The target is an archaeal lipoate–protein ligase, possibly a single domain of it.

Target sequence: MRTITHVYKPKDGKMIRVILALDNGKISKVVFAGDFFIDPPEKIKELENTLNGKGIEEALHLIETLLGEKVNLIGCSIEDFKKALHEAYTKSRA

Starting nanobody (VHH), numbered sequentially rather than by an antibody scheme: EVQLQESGGGLVQAGGSLRLSCAASGSISSDNIAGWYRQAPGKQREVVAVILSDGDTYYVDSVKGRFTISRDNAKNTVYLQMNSLKPEDTAVYYCNVGDARDPGHAEWGKGTLVTVSS

Computed backbone of the complex, before any changes:
Amino acid sequence: MRTITHVYKPKDGKMIRVILALDNGKISKVVFAGDFFIDPPEKIKELENTLNGKGIEEALHLIETLLGEKVNLIGCSIEDFKKALHEAYTKSRA
Amino acid sequence: EVQLQESGGGLVQAGGSLRLSCAASGSISSDNIAGWYRQAPGKQREVVAVILSDGDTYYVDSVKGRFTISRDNAKNTVYLQMNSLKPEDTAVYYCNVGDARDPGHAEWGKGTLVTVSS
């Protein structure tokens, strides 16, 4: 199992670091870190757990739905998370 | 494991000031992200102020210009200066300290009660 680390710096936001491992093209591990604040704080762990076993298209959709309601996200945006994951995924397949 | 202890709460007249402190029992990361939350009776906990690892701050609109978050990493302490207090600021105030390298493992304090009388 290969684990990669990718750093995404959005133009108008804080850096997001993604640690990603794939197993047969599906996420087997994902961690999001960076200089952002998420309320409630347990939401990030919920997202990481939910993305396990998912392909990239479903994972991007789940980011939108899980972070899109009853969540305060400070320092970066939902789109920043989606871009960071997508870039990490692309890098992992190279 | 780091434990957090809030202090500085109490009863204060409207228009008054309080300074809350959140002391960590051990070293906190130089890349810490800290926040203050509050919970009034019968209401959901809401974020009040956040300070990111680079020092950028965020405040809920109802406290802008009145509250200031700061920290002293040498003392492992986060502060909330509360000025021009209003009865609607009455709540239990909690601090939360995390690490930018692992935001999902933020630590919570036990809370300190602030009561603002009219």

All structures and effects on binding described here are computed predictions, not measurements.

What does Ser53His, in the binder's CDR2, do to the starting design? Predicted binding is essentially unchanged. Serine makes two kinds of hydrogen bond with the target's loop residue Asp35, one involving backbone. Histidine keeps the backbone bond and replaces the other with packing, apparently an even trade. The starting sequence remains the working design.

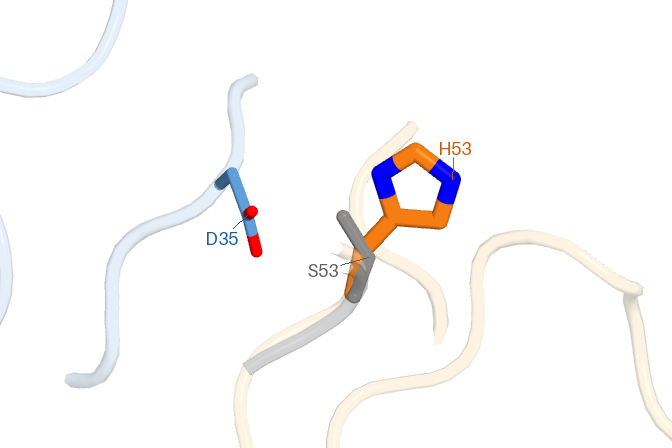
Ser53His beside the target's Asp35, with the old side chain gray, the new one orange and target residues blue. Here and below, any dashes link polar atoms that lie close in one sampled model; the text goes by what most predictions agree on, which may be fewer bonds.

How does Ile33Leu in CDR1 fare? It reduces predicted binding and is dropped. Isoleucine rests against the target's Asp35 and Phe37, whereas leucine touches only Phe37. The two are equally large and similarly hydrophobic, so isoleucine's branch close to the backbone probably suits this surface better.

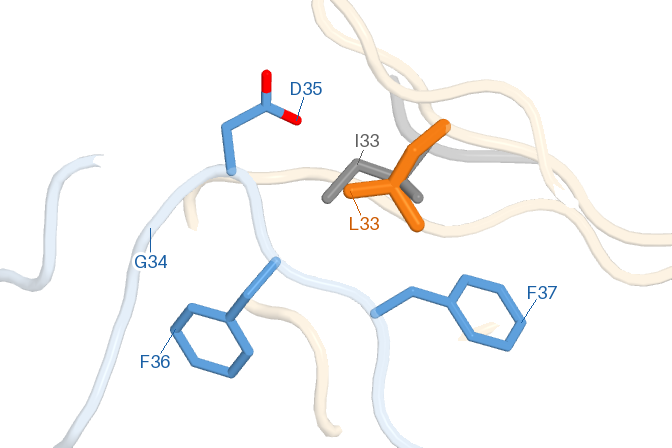
Ile33Leu with target residues Gly34 to Phe37.

What follows from Gly98Arg in CDR3? Predicted binding improves, and this mutant becomes the working design. Glycine makes no lasting contact. Arginine packs against the target's Phe37 and Pro41 and hydrogen-bonds to the backbone of Ile38, while the binder's Val47 gains contact with the target's Asp39. A long hydrocarbon stem with a hydrogen-bonding tip seems well matched to nonpolar side chains beside exposed backbone.

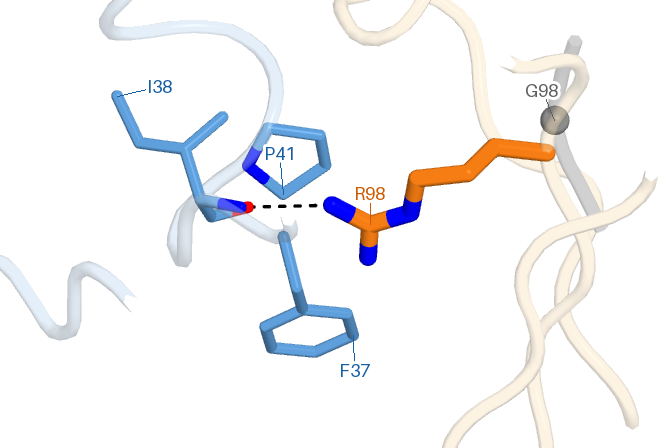
Gly98Arg with the target's Phe37, Ile38 and Pro41.

Does Ala100Asn, also in CDR3, make a difference? Predicted binding stays about level, so alanine is retained. Both residues form a backbone-to-backbone hydrogen bond with the target's Gly34, and asparagine adds a bond to Asp35. However, the binder's Ser53 and Asp54 lose their backbone bonds with Asp35, and its Leu52 leaves the target's Phe36. These losses may cancel the gain.

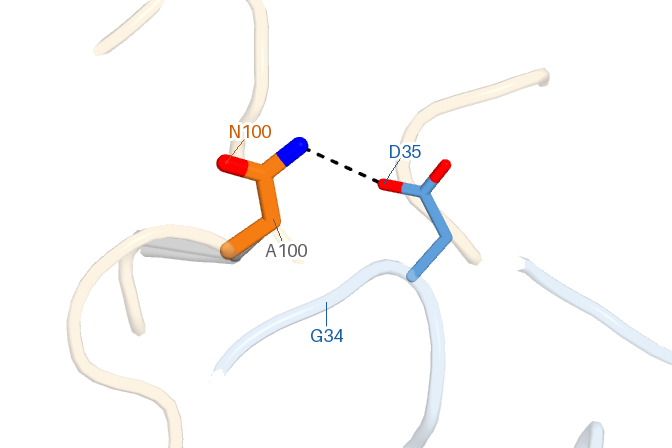
Ala100Asn with the target's Gly34 and Asp35.

What is the effect of Tyr58Asp in CDR2? Predicted binding is reduced, and tyrosine stays. Both side chains touch the target's Ile74, so the contact pattern alone does not explain the drop. A broad aromatic ring is probably a better partner for that hydrophobic residue than a small carboxylate, which is costly to shield from water.

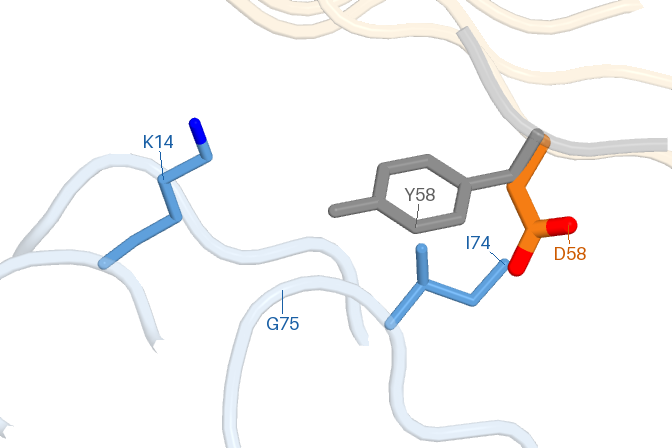
Tyr58Asp near the target's Lys14, Ile74 and Gly75.

How does the design respond to Ser53Asn in CDR2? With improved predicted binding, this mutant takes over as the working design. Asparagine keeps serine's backbone hydrogen bond with the target's Asp35 and exchanges the other bond for packing. Histidine did the same without benefit, so the contacts do not show why asparagine is preferred. Its compact amide may simply fit better.

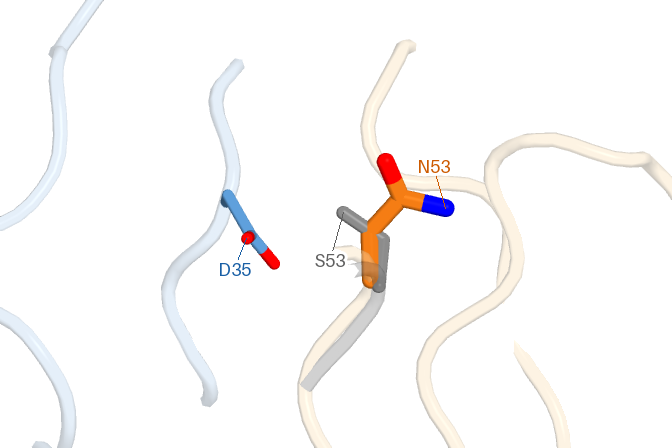
Ser53Asn beside the target's Asp35.

What happens with Ile28Leu/Leu52Phe/Gly55Asp/Ala100Asn, spread over all three CDRs? Predicted binding improves, and all four mutations enter the working design. Leu52 touches the target's Lys14 and Phe36, while the larger phenylalanine also covers Phe37, Ile74 and Gly75. The binder's Asn100 keeps the backbone bond to the target's Gly34, packs against it and hydrogen-bonds to Asp35. Binder positions 28 and 55 make no steady contact before or after.

Nearby, the binder's Asn53 gains a different hydrogen bond to the target's Asp35, although it and Asp54 lose their backbone bonds there, and Asp54 stops packing against the target's Lys14. The wider hydrophobic coverage is a plausible contributor, but this mutant cannot apportion the credit.

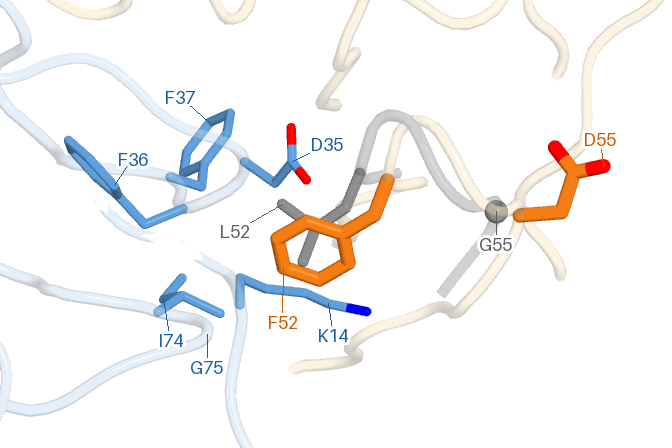
Leu52Phe and Gly55Asp with the target's Lys14, Asp35 to Phe37, Ile74 and Gly75.

Where does Asp31Phe/Asn53Ser/Asn100Ala/Gly104Ser lead? To reduced predicted binding, so none of it is kept. The binder's Ser53 only grazes the target's Asp35, and its Ala100 retains just the backbone bond to Gly34. Binder position 31 stays out of contact. Ser104 in CDR3 gains packing on the target's Lys45, and the binder's Arg98 gains a salt bridge to Asp39. Losing both asparagines' bonds to Asp35 may outweigh these additions, though no mutation is isolated here.

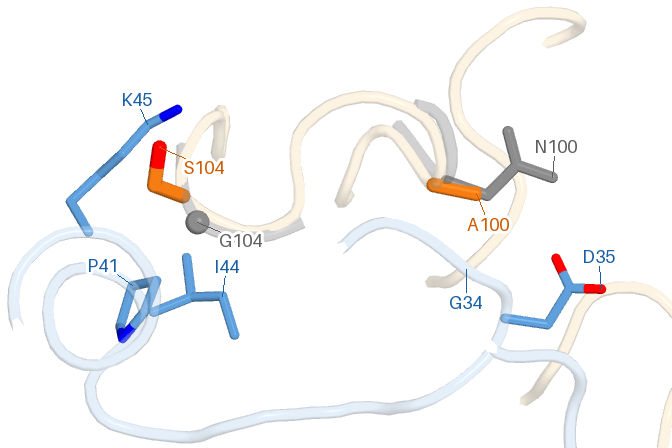
Asn100Ala and Gly104Ser with the target's Gly34, Asp35, Pro41, Ile44 and Lys45.

What does Gly104His do in CDR3? It lowers predicted binding and is set aside. Glycine skims the target's helix at Pro41, Glu42, Ile44 and Lys45, whereas histidine hydrogen-bonds to Glu48. The binder's Arg98 and Val47 gain backbone-mediated bonds, but Arg98 leaves the target's Phe37, the binder's Tyr37 loses its hydrogen bond to Asp39, and its Phe52 leaves Gly75. Accommodating the ring appears to disturb more valuable contacts than it creates.

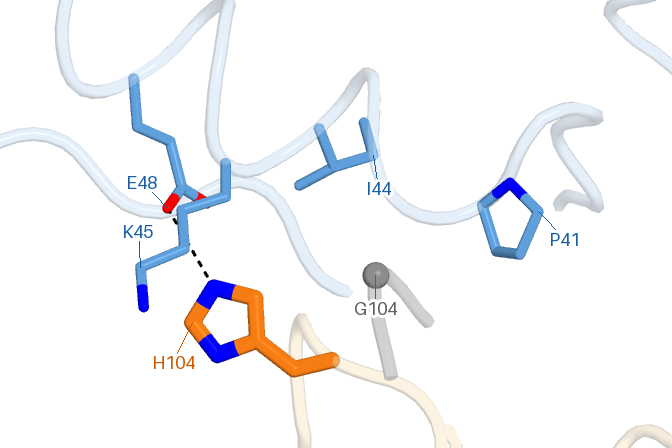
Gly104His with the target's Pro41, Ile44, Lys45 and Glu48.

How does Phe52Gly in CDR2 turn out? Predicted binding is sharply reduced, and phenylalanine stays. Removing the ring erases this position's packing on the target's Lys14, Phe36, Phe37, Ile74 and Gly75, and the binder's Val47 also loses touch with Phe37 and Asp39. A new hydrogen bond from the binder's Asn53 to Lys14 does not compensate. The ring appears to be a central hydrophobic anchor.

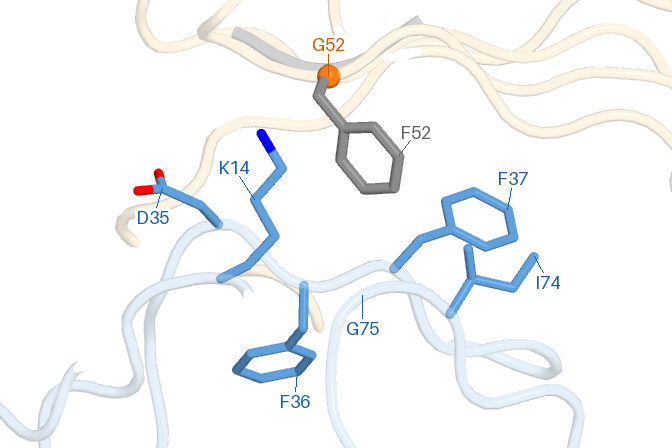
Phe52Gly with the target's Lys14, Asp35 to Phe37, Ile74 and Gly75.

What if Phe52Leu/Asn53Ser/Arg98Gly/Asn100Ala restores four starting residues? Predicted binding is greatly reduced, and the mutant is discarded. The binder's Leu52 touches the target's Lys14, Asp35 and Phe36 but misses Phe37, Ile74 and Gly75. Its Gly98 supplies none of arginine's contacts, and its Ala100 has no bond to Asp35. The binder's Ser53 and Asp54 do bond to Asp35, but Asp54 also brings its negative charge close to that acid. The reversions evidently matter as a group.

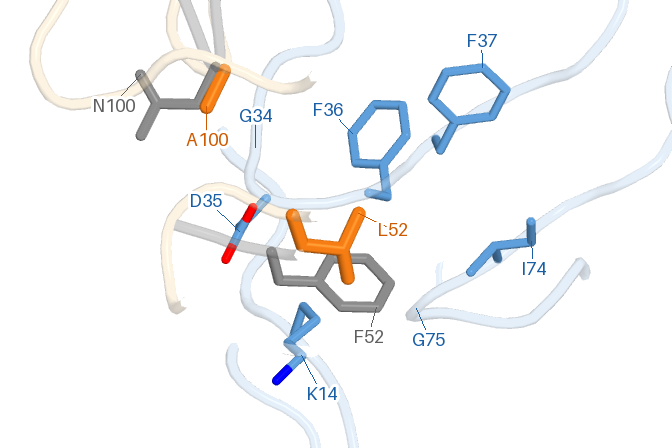
Phe52Leu and Asn100Ala with the target's Lys14, Gly34 to Phe37, Ile74 and Gly75.

What comes of Asn53Phe in CDR2? A large reduction in predicted binding leaves asparagine in place. Phenylalanine has only a backbone hydrogen bond with the target's Asp35, where asparagine both bonds and packs. The binder's Asn100 also loses its bond to Asp35, and its Asp54 sits near that like charge. Since histidine was tolerated earlier, the difficulty may be a bulky ring with no polar group to offer the acid.

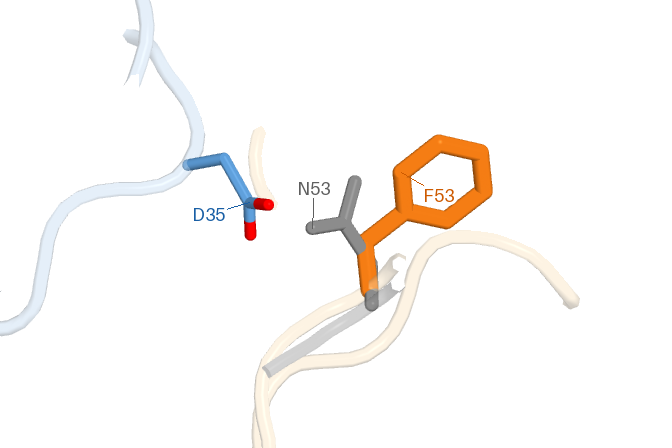
Asn53Phe beside the target's Asp35.

How does Phe52Leu/Asp102Thr/Pro103Leu/Gly104Ile, in CDR2 and CDR3, compare? Predicted binding is reduced, so it is not adopted. The binder shifts on the target, and its Leu52 touches only the target's Lys14 and Phe37. Thr102 loses aspartate's salt bridge to the target's Lys45, Leu103 meets the target's Val31 instead of Ala33 and Phe36, and Ile104 finds no steady partner. The binder's Arg98 and Tyr37 also rearrange their contacts. With so much moving, no single cause can be assigned.

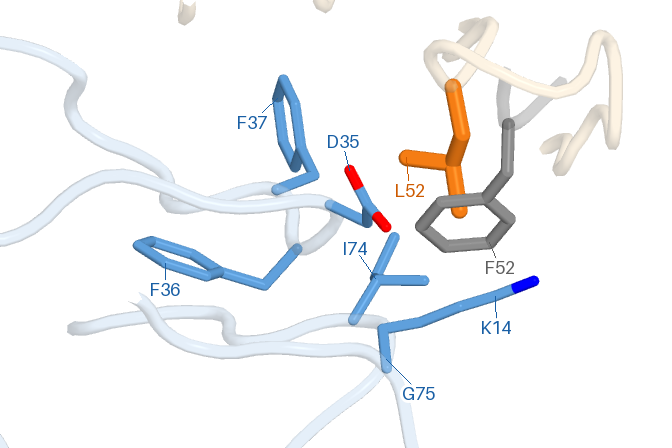
Phe52Leu with the target's Lys14, Asp35 to Phe37, Ile74 and Gly75.

What does Asn53Ser do on its own? Predicted binding declines, and asparagine is kept. Serine still hydrogen-bonds to the target's Asp35 but does not pack against it, although the binder's Asn100 now does. This agrees with the earlier forward mutation and suggests that asparagine offers a closer fit as well as a hydrogen bond.

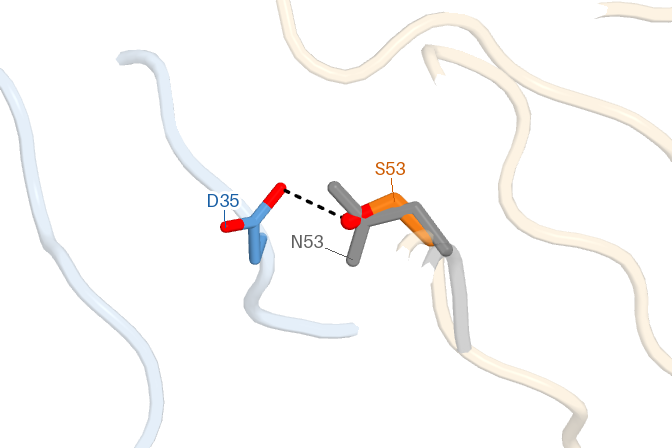
Asn53Ser beside the target's Asp35.

What is the result of Arg98Asn in CDR3? The mutant has reduced predicted binding and is passed over. Asparagine makes none of arginine's contacts with the target's Phe37, Pro41 or Ile38 backbone, and the binder's Tyr37 loses its bond to Asp39. An amide can donate hydrogen bonds, but this one is probably too short to reach.

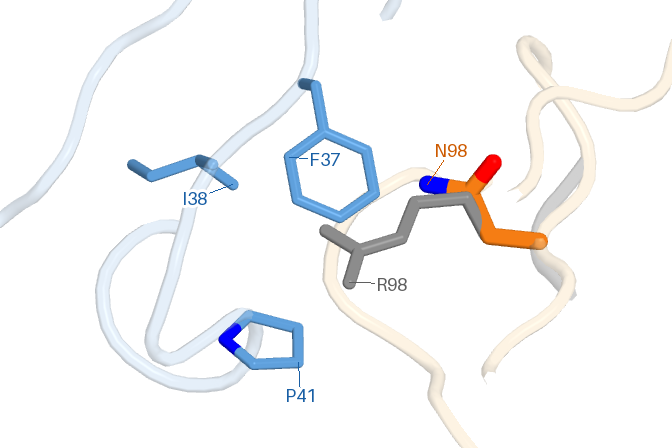
Arg98Asn with the target's Phe37, Ile38 and Pro41.

How does Asn96Trp, at the base of CDR3, perform? It reduces predicted binding and is not carried forward. Asparagine only brushes the target's Phe37. Tryptophan packs against it, but the binder's Arg98 loses that same contact and gains bonds to the backbone of the target's Gly34 and Phe36. The binder's Ile33 and Phe52 also lose some packing, and its Asp31 approaches the target's Asp35. The indole seems to compete for an already occupied surface.

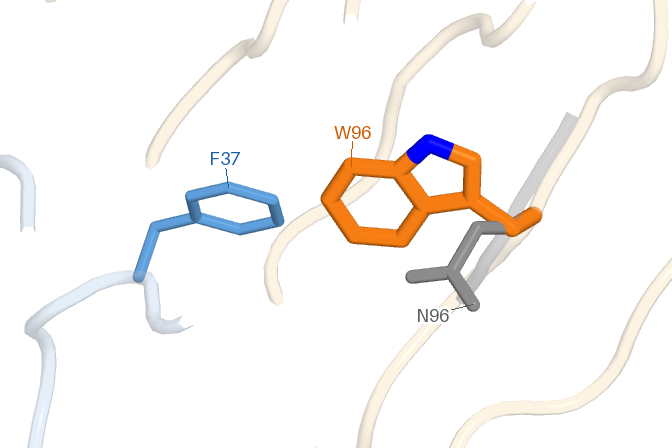
Asn96Trp beside the target's Phe37.

What does Asp54Glu change in CDR2? Predicted binding is steeply reduced, so aspartate remains. Aspartate forms a salt bridge with the target's Lys14, while glutamate holds no steady contact, and the binder's Phe52 loses touch with the target's Gly75. The charge is identical, so the extra methylene probably misplaces the carboxylate or alters the loop's shape.

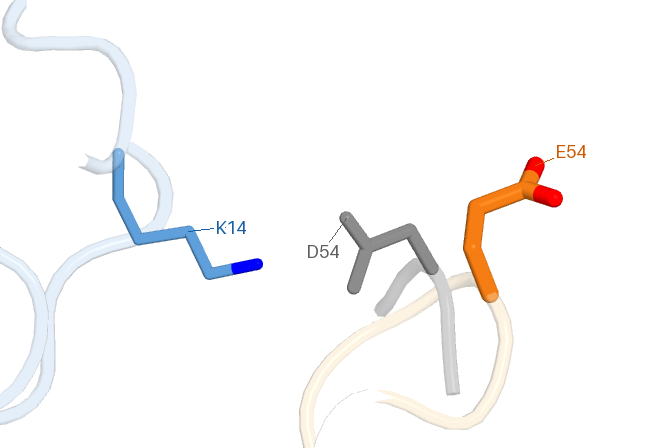
Asp54Glu beside the target's Lys14.

What happens when Arg98Gly is made alone? Predicted binding is heavily reduced, and arginine is retained. Contacts with the target's Phe37, Ile38 and Pro41 vanish from this position. The binder's Tyr37 loses its bond to Asp39, and its Val47 loses packing on Phe37 and Asp39. Asparagine spared the Val47 contacts, which may explain its smaller penalty. Arginine seems to help seat the neighbouring framework.

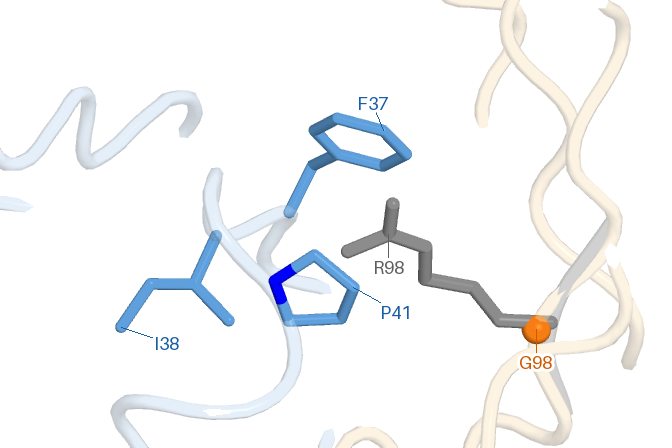
Arg98Gly with the target's Phe37, Ile38 and Pro41.

How does Ala34Glu/Phe52Trp/Asn53Leu/Pro103Asp fare? Predicted binding is much reduced, and the working design stands. The binder's Glu34 loses alanine's faint contact with the target's Phe37. Its Trp52 packs on the target's Lys14, Asp35 and Ile74 and bonds to the Asp35 backbone, but misses Phe36, Phe37 and Gly75. Leu53 leaves the target's Asp35, and Asp103 gives up proline's packing on the target's Ala33 and Phe36, merely grazing Lys45. The binder's Tyr37 hydrogen bond and Asp102 salt bridge also disappear. Any of the four mutations could contribute.

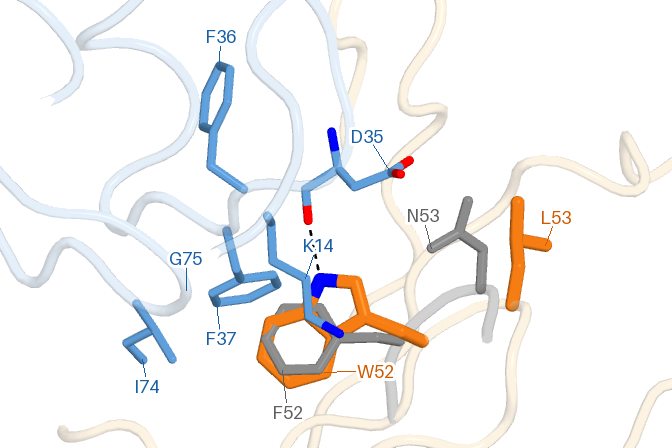
Phe52Trp and Asn53Leu with the target's Lys14, Asp35 to Phe37, Ile74 and Gly75.

The best design overall is Ile28Leu/Leu52Phe/Ser53Asn/Gly55Asp/Gly98Arg/Ala100Asn. Its predicted binding is greatly improved over the start, and its interface is modelled with confidence.

Final sequence: EVQLQESGGGLVQAGGSLRLSCAASGSLSSDNIAGWYRQAPGKQREVVAVIFNDDDTYYVDSVKGRFTISRDNAKNTVYLQMNSLKPEDTAVYYCNVRDNRDPGHAEWGKGTLVTVSS

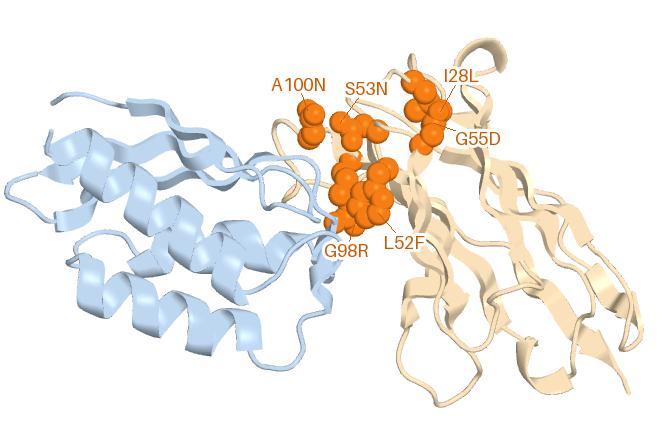
The final complex, with the target pale blue, the binder pale orange and side chains that differ from the start as orange spheres.

The predictions favor a binder that covers the target's Phe36, Phe37 and Ile74 with well-fitted hydrophobic side chains. In the binder, Phe52 spans that patch, supported by Ile33, Val50, Tyr58, Pro103 and the framework's Tyr37 and Val47. Position 98 favors arginine, long enough to lie against the target's Phe37 and Pro41 and bond to the Ile38 backbone.

Around this core, the predictions favor precisely placed polar groups. The target's Asp35 is best served by asparagine at binder position 53, with Asn100 also bonding there, although Asn100 gave no gain when introduced alone. The binder's Asp54 and Asp56 pair with the target's Lys14, its Asp102 with Lys45, and its Tyr37 with Asp39. Binder residues Leu28 and Asp55 have no demonstrated role.

The models disfavor stripping the side chains from binder positions 52 or 98, placing phenylalanine at 53 or an acid at 58, and adding large rings at 96 or 104, where new contacts displace existing ones. Even conservative swaps such as Ile33Leu and Asp54Glu reduce predicted binding, so shape and reach need as much attention as chemical class.